Engineer: The target is a bacterial hemerythrin-like domain-containing protein. Its sequence is: MDIIKWRETYETGVQTMDTQHKRLIHLINQMYTILRDKQSLEAVGNVLAEMTEYAERHFHDEEELLRSYEYPDISEQQASHLGYWQKIEALSDKRKADELAAAQDIYAFLRRWWIEHITNEDKRYGPFLKDKGLT

The starting design, a 64-residue minibinder, is: MSEEEEEEEEYRARAFPKPLSVFFRILFTFTGDDDDETQRKLAEFREKKEKKYEERRRRRAASQ

The predicted pose of the binder on its target:
Amino acid sequence: MDIIKWRETYETGVQTMDTQHKRLIHLINQMYTILRDKQSLEAVGNVLAEMTEYAERHFHDEEELLRSYEYPDISEQQASHLGYWQKIEALSDKRKADELAAAQDIYAFLRRWWIEHITNEDKRYGPFLKDKGLT
Amino acid sequence: MSEEEEEEEEYRARAFPKPLSVFFRILFTFTGDDDDETQRKLAEFREKKEKKYEERRRRRAASQ
């Protein structure tokens, strides 16, 4: 597996959201590097904490934007965001000592979830928002 | 209670417990932070989230 390269197929056409998506992908790639190079669990924790803060801000900004333009599928977006938190919580709940396995499982989930969420859900709102006057 | 207020309360209830819980579990599982450091980071995370809810309320009020 390798780092994620940004692709035009990931672009929603909403510059602020595309910028935030690029930051999230950058963080996923940092986690890849940490795991590949067998860096410390603390390095894993620091990147995951930063990702958690940024994802929370991103979901908030995204949902506020969609709500302000009355995006009809906002409930599906909100459900997907809740599912993200539920899955990360479950993968992080390793009370028995295999923190490395937990980190590897979280990385695999982050890589899959963000690409699929961006390409399958977030790309749909770009044309809607432009039709409603977003510039 | 308006539809907008109801929607906001549901969003807050869903968003606050899960992101905070995830943030705590990450700190607990992976970092070597002691309890005081963990509580300070949780408080900072919570404070940032509260500021966003306050900003959203101000924007709603200003749009009326």
């Amino acid at each position: 597996m390798d780092i994620i390269k940004w692709r035009e197929t990931y672009e929603t056409g909403v510059q602020t959201m595309d910028t935030q998506h690029k930051r999230l992908i950058h963080l996923i790639n940092q986690m890849y590097t940490i795991l590949r190079d067998k860096q410390s669990l603390e390095a894993v924790g620091n990147v995951l904490a930063e990702m958690t803060e940024y994802a929370e801000r991103h979901f908030h900004d995204e949902e506020e934007l969609l709500r302000s333009y009355e995006y009809p599928d906002i409930s599906e977006q909100q459900a997907s965001h809740l599912g993200y938190w539920q899955k990360i919580e479950a993968l992080s709940d390793k009370r028995k000592a295999d923190e490395l396995a937990a980190a590897q499982d979280i990385y695999a989930f982050l890589r899959r979830w963000w690409i699929e969420h961006i390409t399958n859900e977030d790309k749909r709102y770009g044309p809607f928002l432009k039709d409603k006057g977003l510039t | 209670m308006s539809e907008e207020e109801e929607e906001e309360e549901e969003y807050r209830a869903r968003a606050f417990p899960k992101p905070l819980s995830v943030f705590f579990r990450i700190l607990f599982t992976f970092t070597g932070d002691d309890d005081d450091e963990t509580q300070r980071k949780l408080a900072e995370f919570r404070e940032k989230k509260e500021k966003k809810y306050e900003e959203r309320r101000r924007r709603r009020a200003a749009s009326q």

Where does it sit?

Analyst: On a helical face of the target, with a hydrophobic stretch around Leu48, Trp85 and Ile106 and acidic residues such as Glu53, Glu56 and Glu89. The binder's first helix lays Val22, Phe23, Ile26 and Phe30 along that stretch, while its second offers lysines and arginines. Every structure and binding effect here is computed, and none is measured.

Engineer: For the first trial, tell me if arginine in place of the binder's Pro19, with isoleucine in place of Arg25, compromises binding.

Analyst: Yes, predicted binding is compromised. Pro19 rests against the target's Glu56 and Trp85, and Arg25 forms salt bridges with its Glu89 and Asp93. The variant has no reliable pose. Crowding at 19 or lost charge pairing at 25 could be responsible.

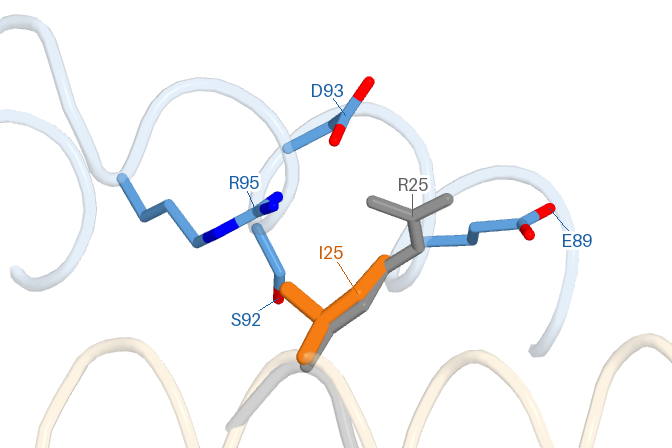
Isoleucine in place of Arg25 near target Glu89 and Asp93, with the old side chain gray, the new one orange and target residues blue. These views use one predicted model apiece and draw its polar contacts as dashes; some don't hold up in repeat predictions, and the text doesn't count them.

Engineer: Briefly: phenylalanine in place of Ile26, and binding?

Analyst: It is predicted to impair it badly. Ile26, in the first helix, fits against the target's Gly45, Leu48 and Ala49. With phenylalanine the binder cannot be placed confidently, which suggests the ring is too bulky where the helices approach so closely. The starting design stays.

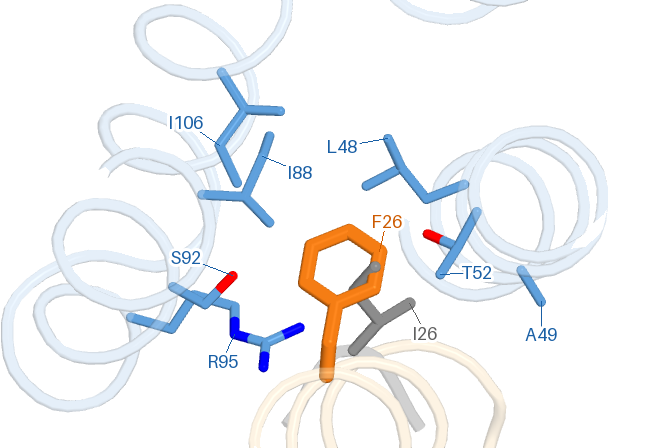
Phenylalanine in place of Ile26, with target Leu48, Ala49 and Ile88.

Engineer: Is the variant with alanine in place of Pro19 predicted to strengthen or weaken binding?

Analyst: To strengthen it, making this the best design so far. Alanine keeps the contacts with target Glu56 and Trp85. Elsewhere, binder Tyr11 gains hydrogen bonds to the side chain and backbone of target Glu56, and binder Glu7 meets target Arg67. Alanine is small and suits a helix better than proline, so it may let the preceding turns settle onto the target.

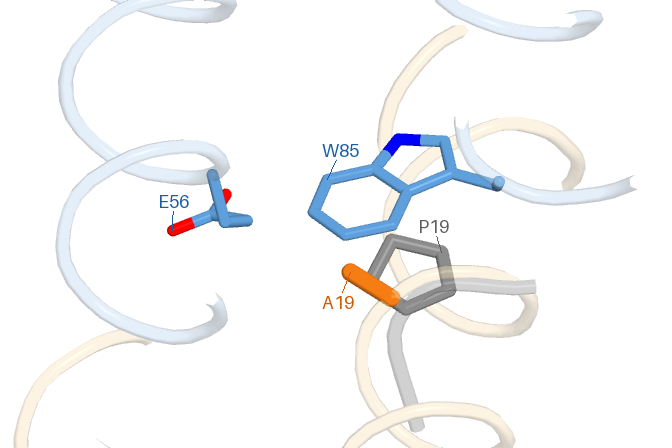
Alanine in place of Pro19, with target Glu56 and Trp85.

Engineer: Predict the consequence of isoleucine in place of Thr31 and asparagine in place of Asp33.

Analyst: Probably much weaker engagement. In the binder's loop, Thr31 touches target Glu42 and Gly45, whereas isoleucine touches Gly45 and Asn46. Neutral asparagine gives up Asp33's salt bridge to target Lys94, and binder Tyr11 loses its backbone bond to target Glu56. Neither mutation can be singled out.

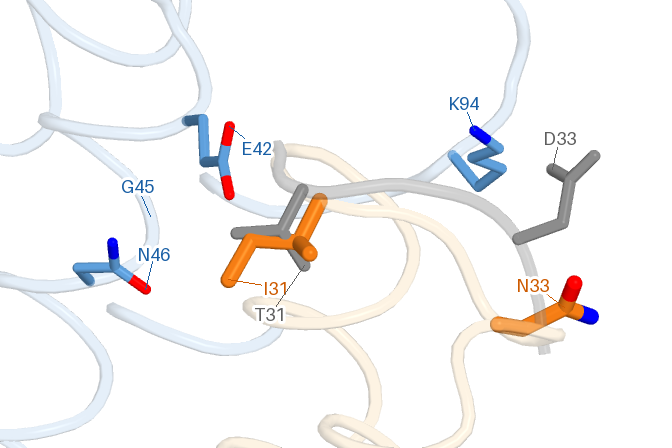
Isoleucine and asparagine in place of Thr31 and Asp33, with target Glu42, Gly45, Asn46 and Lys94.

Engineer: Give a verdict on arginine in place of Phe23 plus glutamate in place of Lys49: tighter, looser or the same?

Analyst: Far looser in the prediction, with no dependable pose. Phe23 covers target Ala49 and Thr52, while Lys49, on the second helix, forms a salt bridge with target Glu56 and a hydrogen bond with His60. Burying a charge and facing one acid with another could both hurt.

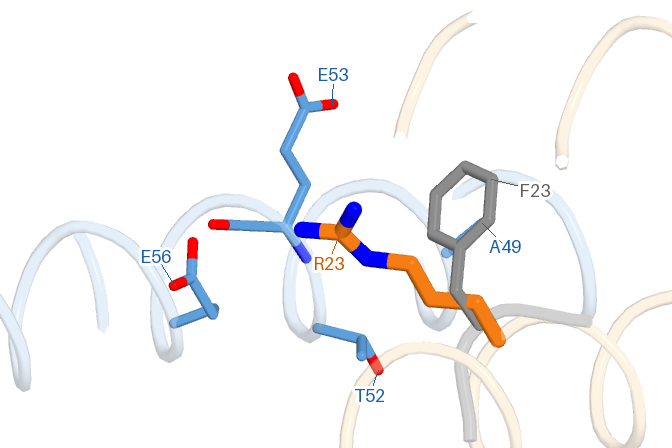
Arginine in place of Phe23, with target Ala49, Thr52, Glu53 and Glu56.

Engineer: Explain whether aspartate in place of Phe23, with valine in place of Lys41, gains or loses affinity.

Analyst: It loses much of its predicted affinity, and again no convincing pose emerges. Lys41 only grazes target Asn46, so suspicion falls on losing the ring over Ala49 and Thr52. Either charge at 23 accompanies a large loss, though neither is tested alone.

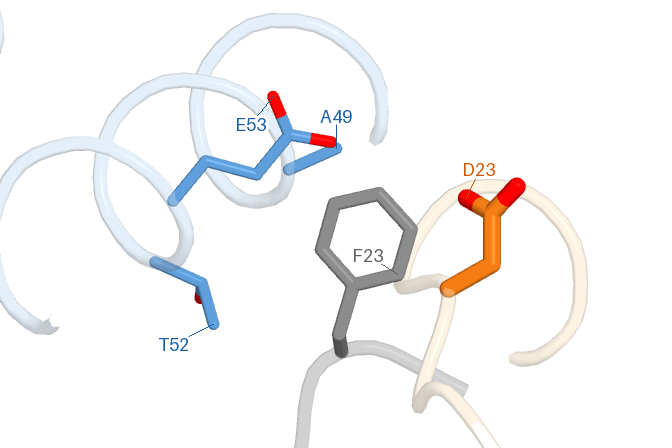
Aspartate in place of Phe23, with target Ala49, Thr52 and Glu53.

Engineer: Tell me if arginine in place of Ala15 compromises binding.

Analyst: It does, according to the prediction. Ala15 merely brushes target Trp85. Arginine reaches Leu82 and forms a salt bridge with Glu63, but binder Tyr11 loses its hold on target His60 and the Glu56 backbone, and binder Val22 leaves target Thr52. The long side chain seems to displace more useful contacts.

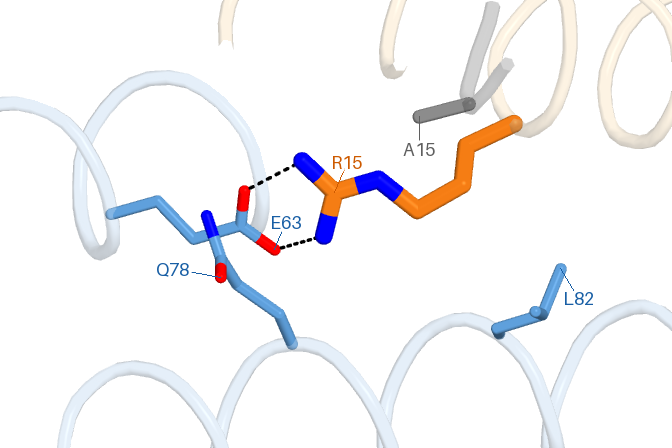
Arginine in place of Ala15, with target Glu63, Gln78 and Leu82.

Engineer: Briefly: arginine in place of Ser21, and binding?

Analyst: A predicted improvement, so it joins Ala19 in the best design so far. Serine hydrogen-bonds to target Glu89, while arginine lies against it and forms a salt bridge. Binder Arg14 and Lys18 also reach target Leu82, though a few contacts near the loop lapse. The charge probably helps because it serves an existing partner.

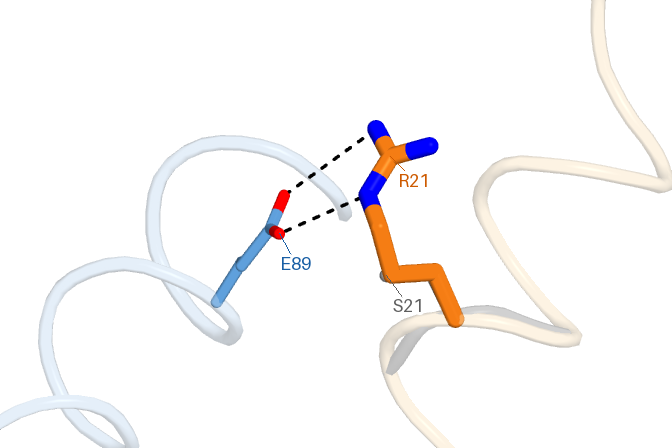
Arginine in place of Ser21, with target Glu89.

Engineer: Is proline in place of Val22, with isoleucine in place of Lys52, predicted to strengthen or weaken binding?

Analyst: To weaken it. Val22 nestles among target Thr52, Trp85, Ile88 and Glu89, whereas Lys52 hardly reaches Arg57 and Asp61. Neither replacement holds a steady contact, and the binder adopts another pose. A helix-disrupting proline at the core is the likelier cause, but it isn't isolated.

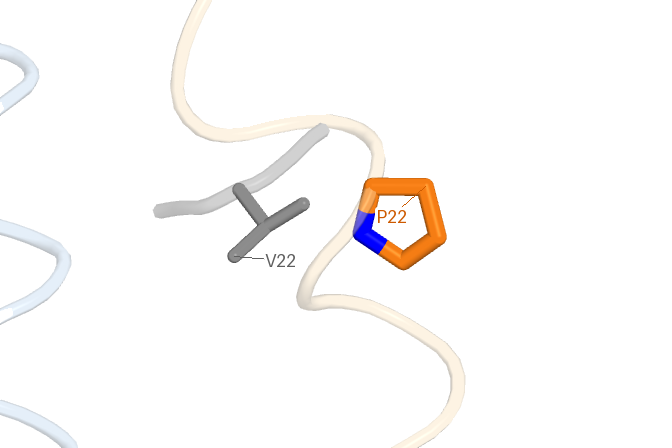
Proline in place of Val22, with the old binder laid onto the new pose and no target residue close enough to draw.

Engineer: With Arg21 now present, predict the consequence of arginine in place of Ala15.

Analyst: Probably much weaker engagement. Where alanine skims target Leu82 and Trp85, arginine presses on Leu82 and pairs with Glu56 and Glu63. Yet binder Tyr11 again loses target His60 and the Glu56 backbone, and binder Glu7 leaves target Arg67. New salt bridges apparently cannot repay that disturbance.

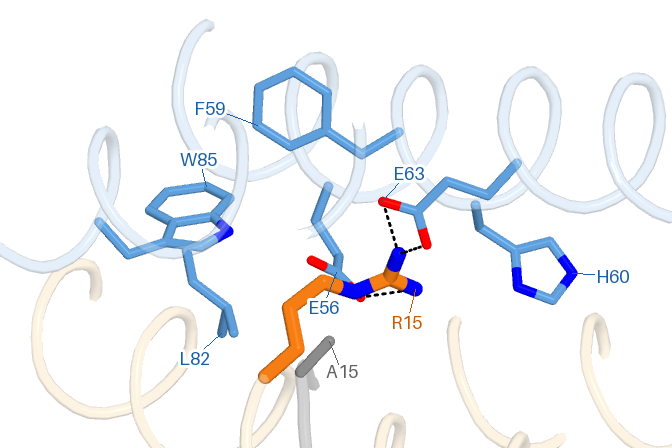
Arginine in place of Ala15, with target Glu56, His60, Glu63 and Leu82.

Engineer: Your verdict on methionine in place of Thr29?

Analyst: Looser, as modelled. Near the end of the first helix, Thr29 hydrogen-bonds to the backbone of target Ser92. Methionine spreads over Ser92, Asp93, Lys94, Glu99 and Ala102, but its side chain cannot donate that bond, and binder Arg25 loses its salt bridge to target Asp93. Broader contact seems worth less than these specific polar pairings.

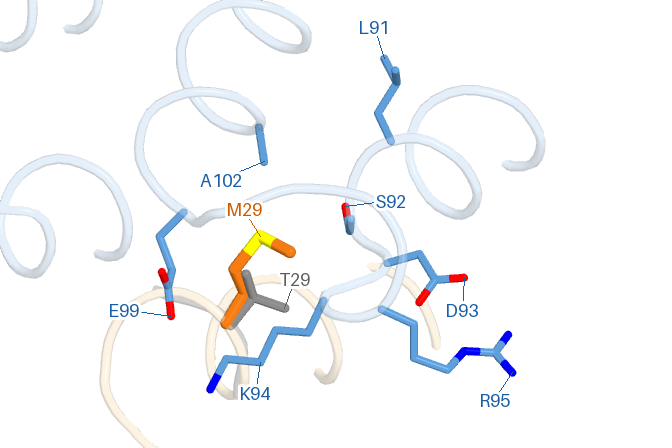
Methionine in place of Thr29, with target Ser92, Asp93, Lys94, Glu99 and Ala102.

Engineer: Does glutamate in place of Lys48, with leucine in place of Lys49, gain or lose affinity?

Analyst: It loses heavily in predicted affinity. These lysines pair with target Glu53 and Glu56. Glu48 finds target Arg57 but sits near the like-charged Glu53. Leu49 still touches Glu56, without the salt bridge or the hydrogen bond to His60. Binder Tyr11 loses contacts too. This acidic patch appears to prefer positive partners.

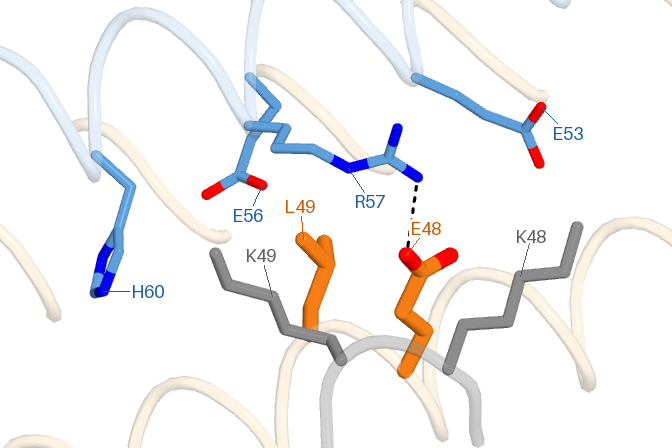
Glutamate and leucine in place of Lys48 and Lys49, with target Glu53, Glu56, Arg57 and His60.

Engineer: Tell me if asparagine in place of Phe16 compromises binding.

Analyst: Yes, predicted binding suffers severely. Both residues touch target Glu56, and Asn16 adds a hydrogen bond through the backbone. However, binder Tyr11 loses its bonds to Glu56, and binder Arg12 ends up beside the similarly charged target Arg67. The ring may keep this part of the helix positioned.

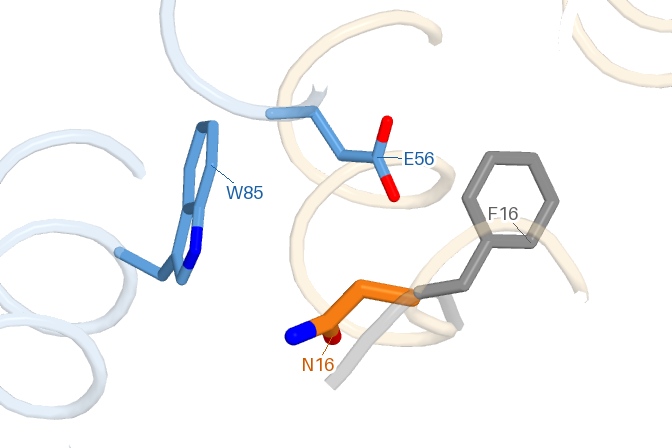
Asparagine in place of Phe16, with target Glu56 and Trp85.

Engineer: Briefly: phenylalanine in place of Tyr11, and binding?

Analyst: It is expected to impair it greatly. Tyr11 hydrogen-bonds to target Glu56 and lies against His60. Phenylalanine, lacking only the hydroxyl, moves to Gln78 and Leu82, and binder Phe16 loses target Glu56. This single mutation argues that the hydroxyl is an anchor.

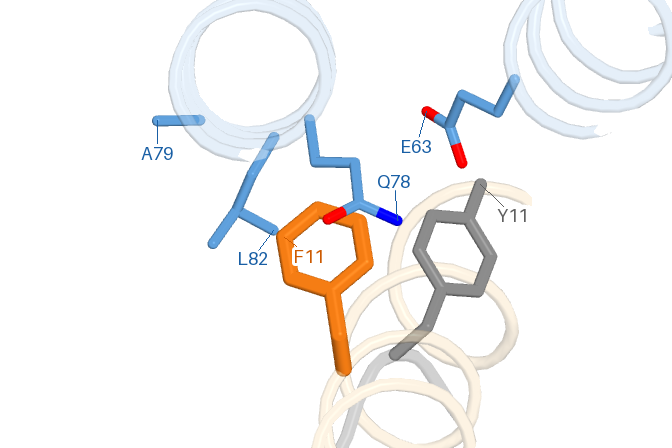
Phenylalanine in place of Tyr11, with the old binder laid onto the new pose and target Glu63, Gln78 and Leu82.

Engineer: Is aspartate in place of Glu8, with arginine in place of Lys52, predicted to strengthen or weaken binding?

Analyst: To strengthen it, and both enter the best design so far. Glu8 has no steady partner, and Asp8 just grazes target His60. Arg52 lies against target Arg57, which lysine scarcely reaches, despite their like charges. Binder Arg14 shifts from target Leu82 to Gln78. These contacts don't clearly explain the gain, and neither mutation can claim it alone.

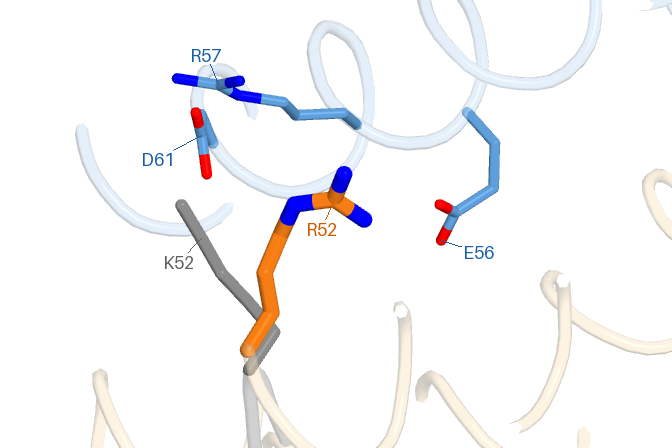
Arginine in place of Lys52, with target Glu56, Arg57 and Asp61.

Engineer: Predict the consequence of tyrosine in place of Arg56.

Analyst: Probably weaker engagement. On the second helix, both side chains contact target His60 and Glu64, but tyrosine offers the acid no positive charge. Binder Tyr11 also trades its bonds to target Glu56 for one to Glu63, so the cost may be indirect.

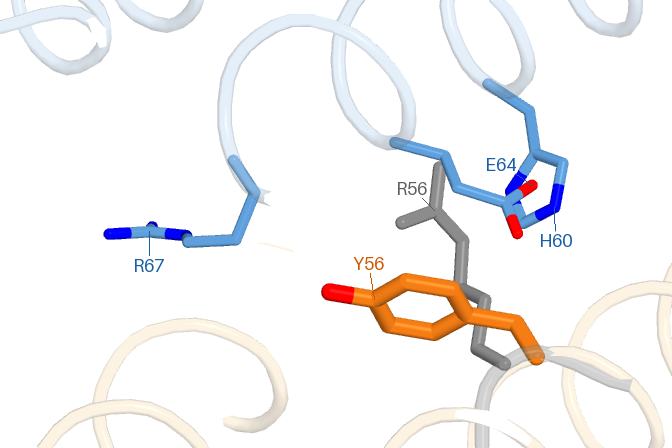
Tyrosine in place of Arg56, with the old binder laid onto the new pose and target His60, Glu64 and Arg67.

Engineer: And your verdict on arginine in place of Thr31 plus glutamine in place of Lys48?

Analyst: Much looser, by prediction. Arg31 keeps threonine's contact with target Gly45, adding a salt bridge to Glu42 and a hydrogen bond to Asn46. But Gln48 gives up the salt bridge to target Glu53, and binder Thr29 loses its bond to target Ser92. Those losses plausibly outweigh the gains, though the mutations aren't separated.

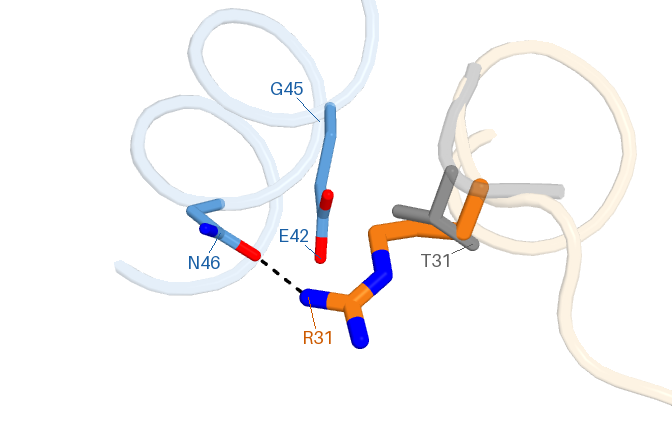
Arginine in place of Thr31, with target Glu42, Gly45 and Asn46.

Engineer: Which design is best overall?

Analyst: The one carrying Asp8, Ala19, Arg21 and Arg52. It has a confidently modelled interface and is predicted to bind far better than the start. Its sequence is: MSEEEEEDEEYRARAFPKALRVFFRILFTFTGDDDDETQRKLAEFREKKEKRYEERRRRRAASQ

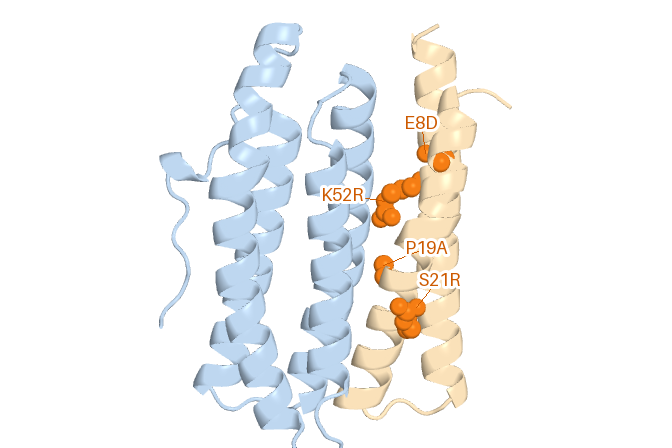
The whole final complex, target pale blue and binder pale orange, with side chains that differ from the start as orange spheres.

Engineer: What does this target want from a binder?

Analyst: The predictions favor a first helix with a closely fitted hydrophobic face: Val22, Phe23, Ile26 and the unvaried Phe30. They favor alanines at 15 and 19, a ring at 16, and hydrogen bonds from binder Tyr11 and Thr29 to target Glu56 and Ser92. Around that core, the binder's Arg21, Arg25, Lys48 and Lys49 supply positive partners for the target's Glu89, Asp93, Glu53 and Glu56, respectively, with binder Arg56 beside target Glu64.

They disfavor proline at 19, extra bulk at 15, 26 or 29 and, on the evidence of paired mutations, proline at 22, charge at 23 or removal of those lysines. Above all, they disfavor new contacts that come at the expense of Tyr11's hold on the target.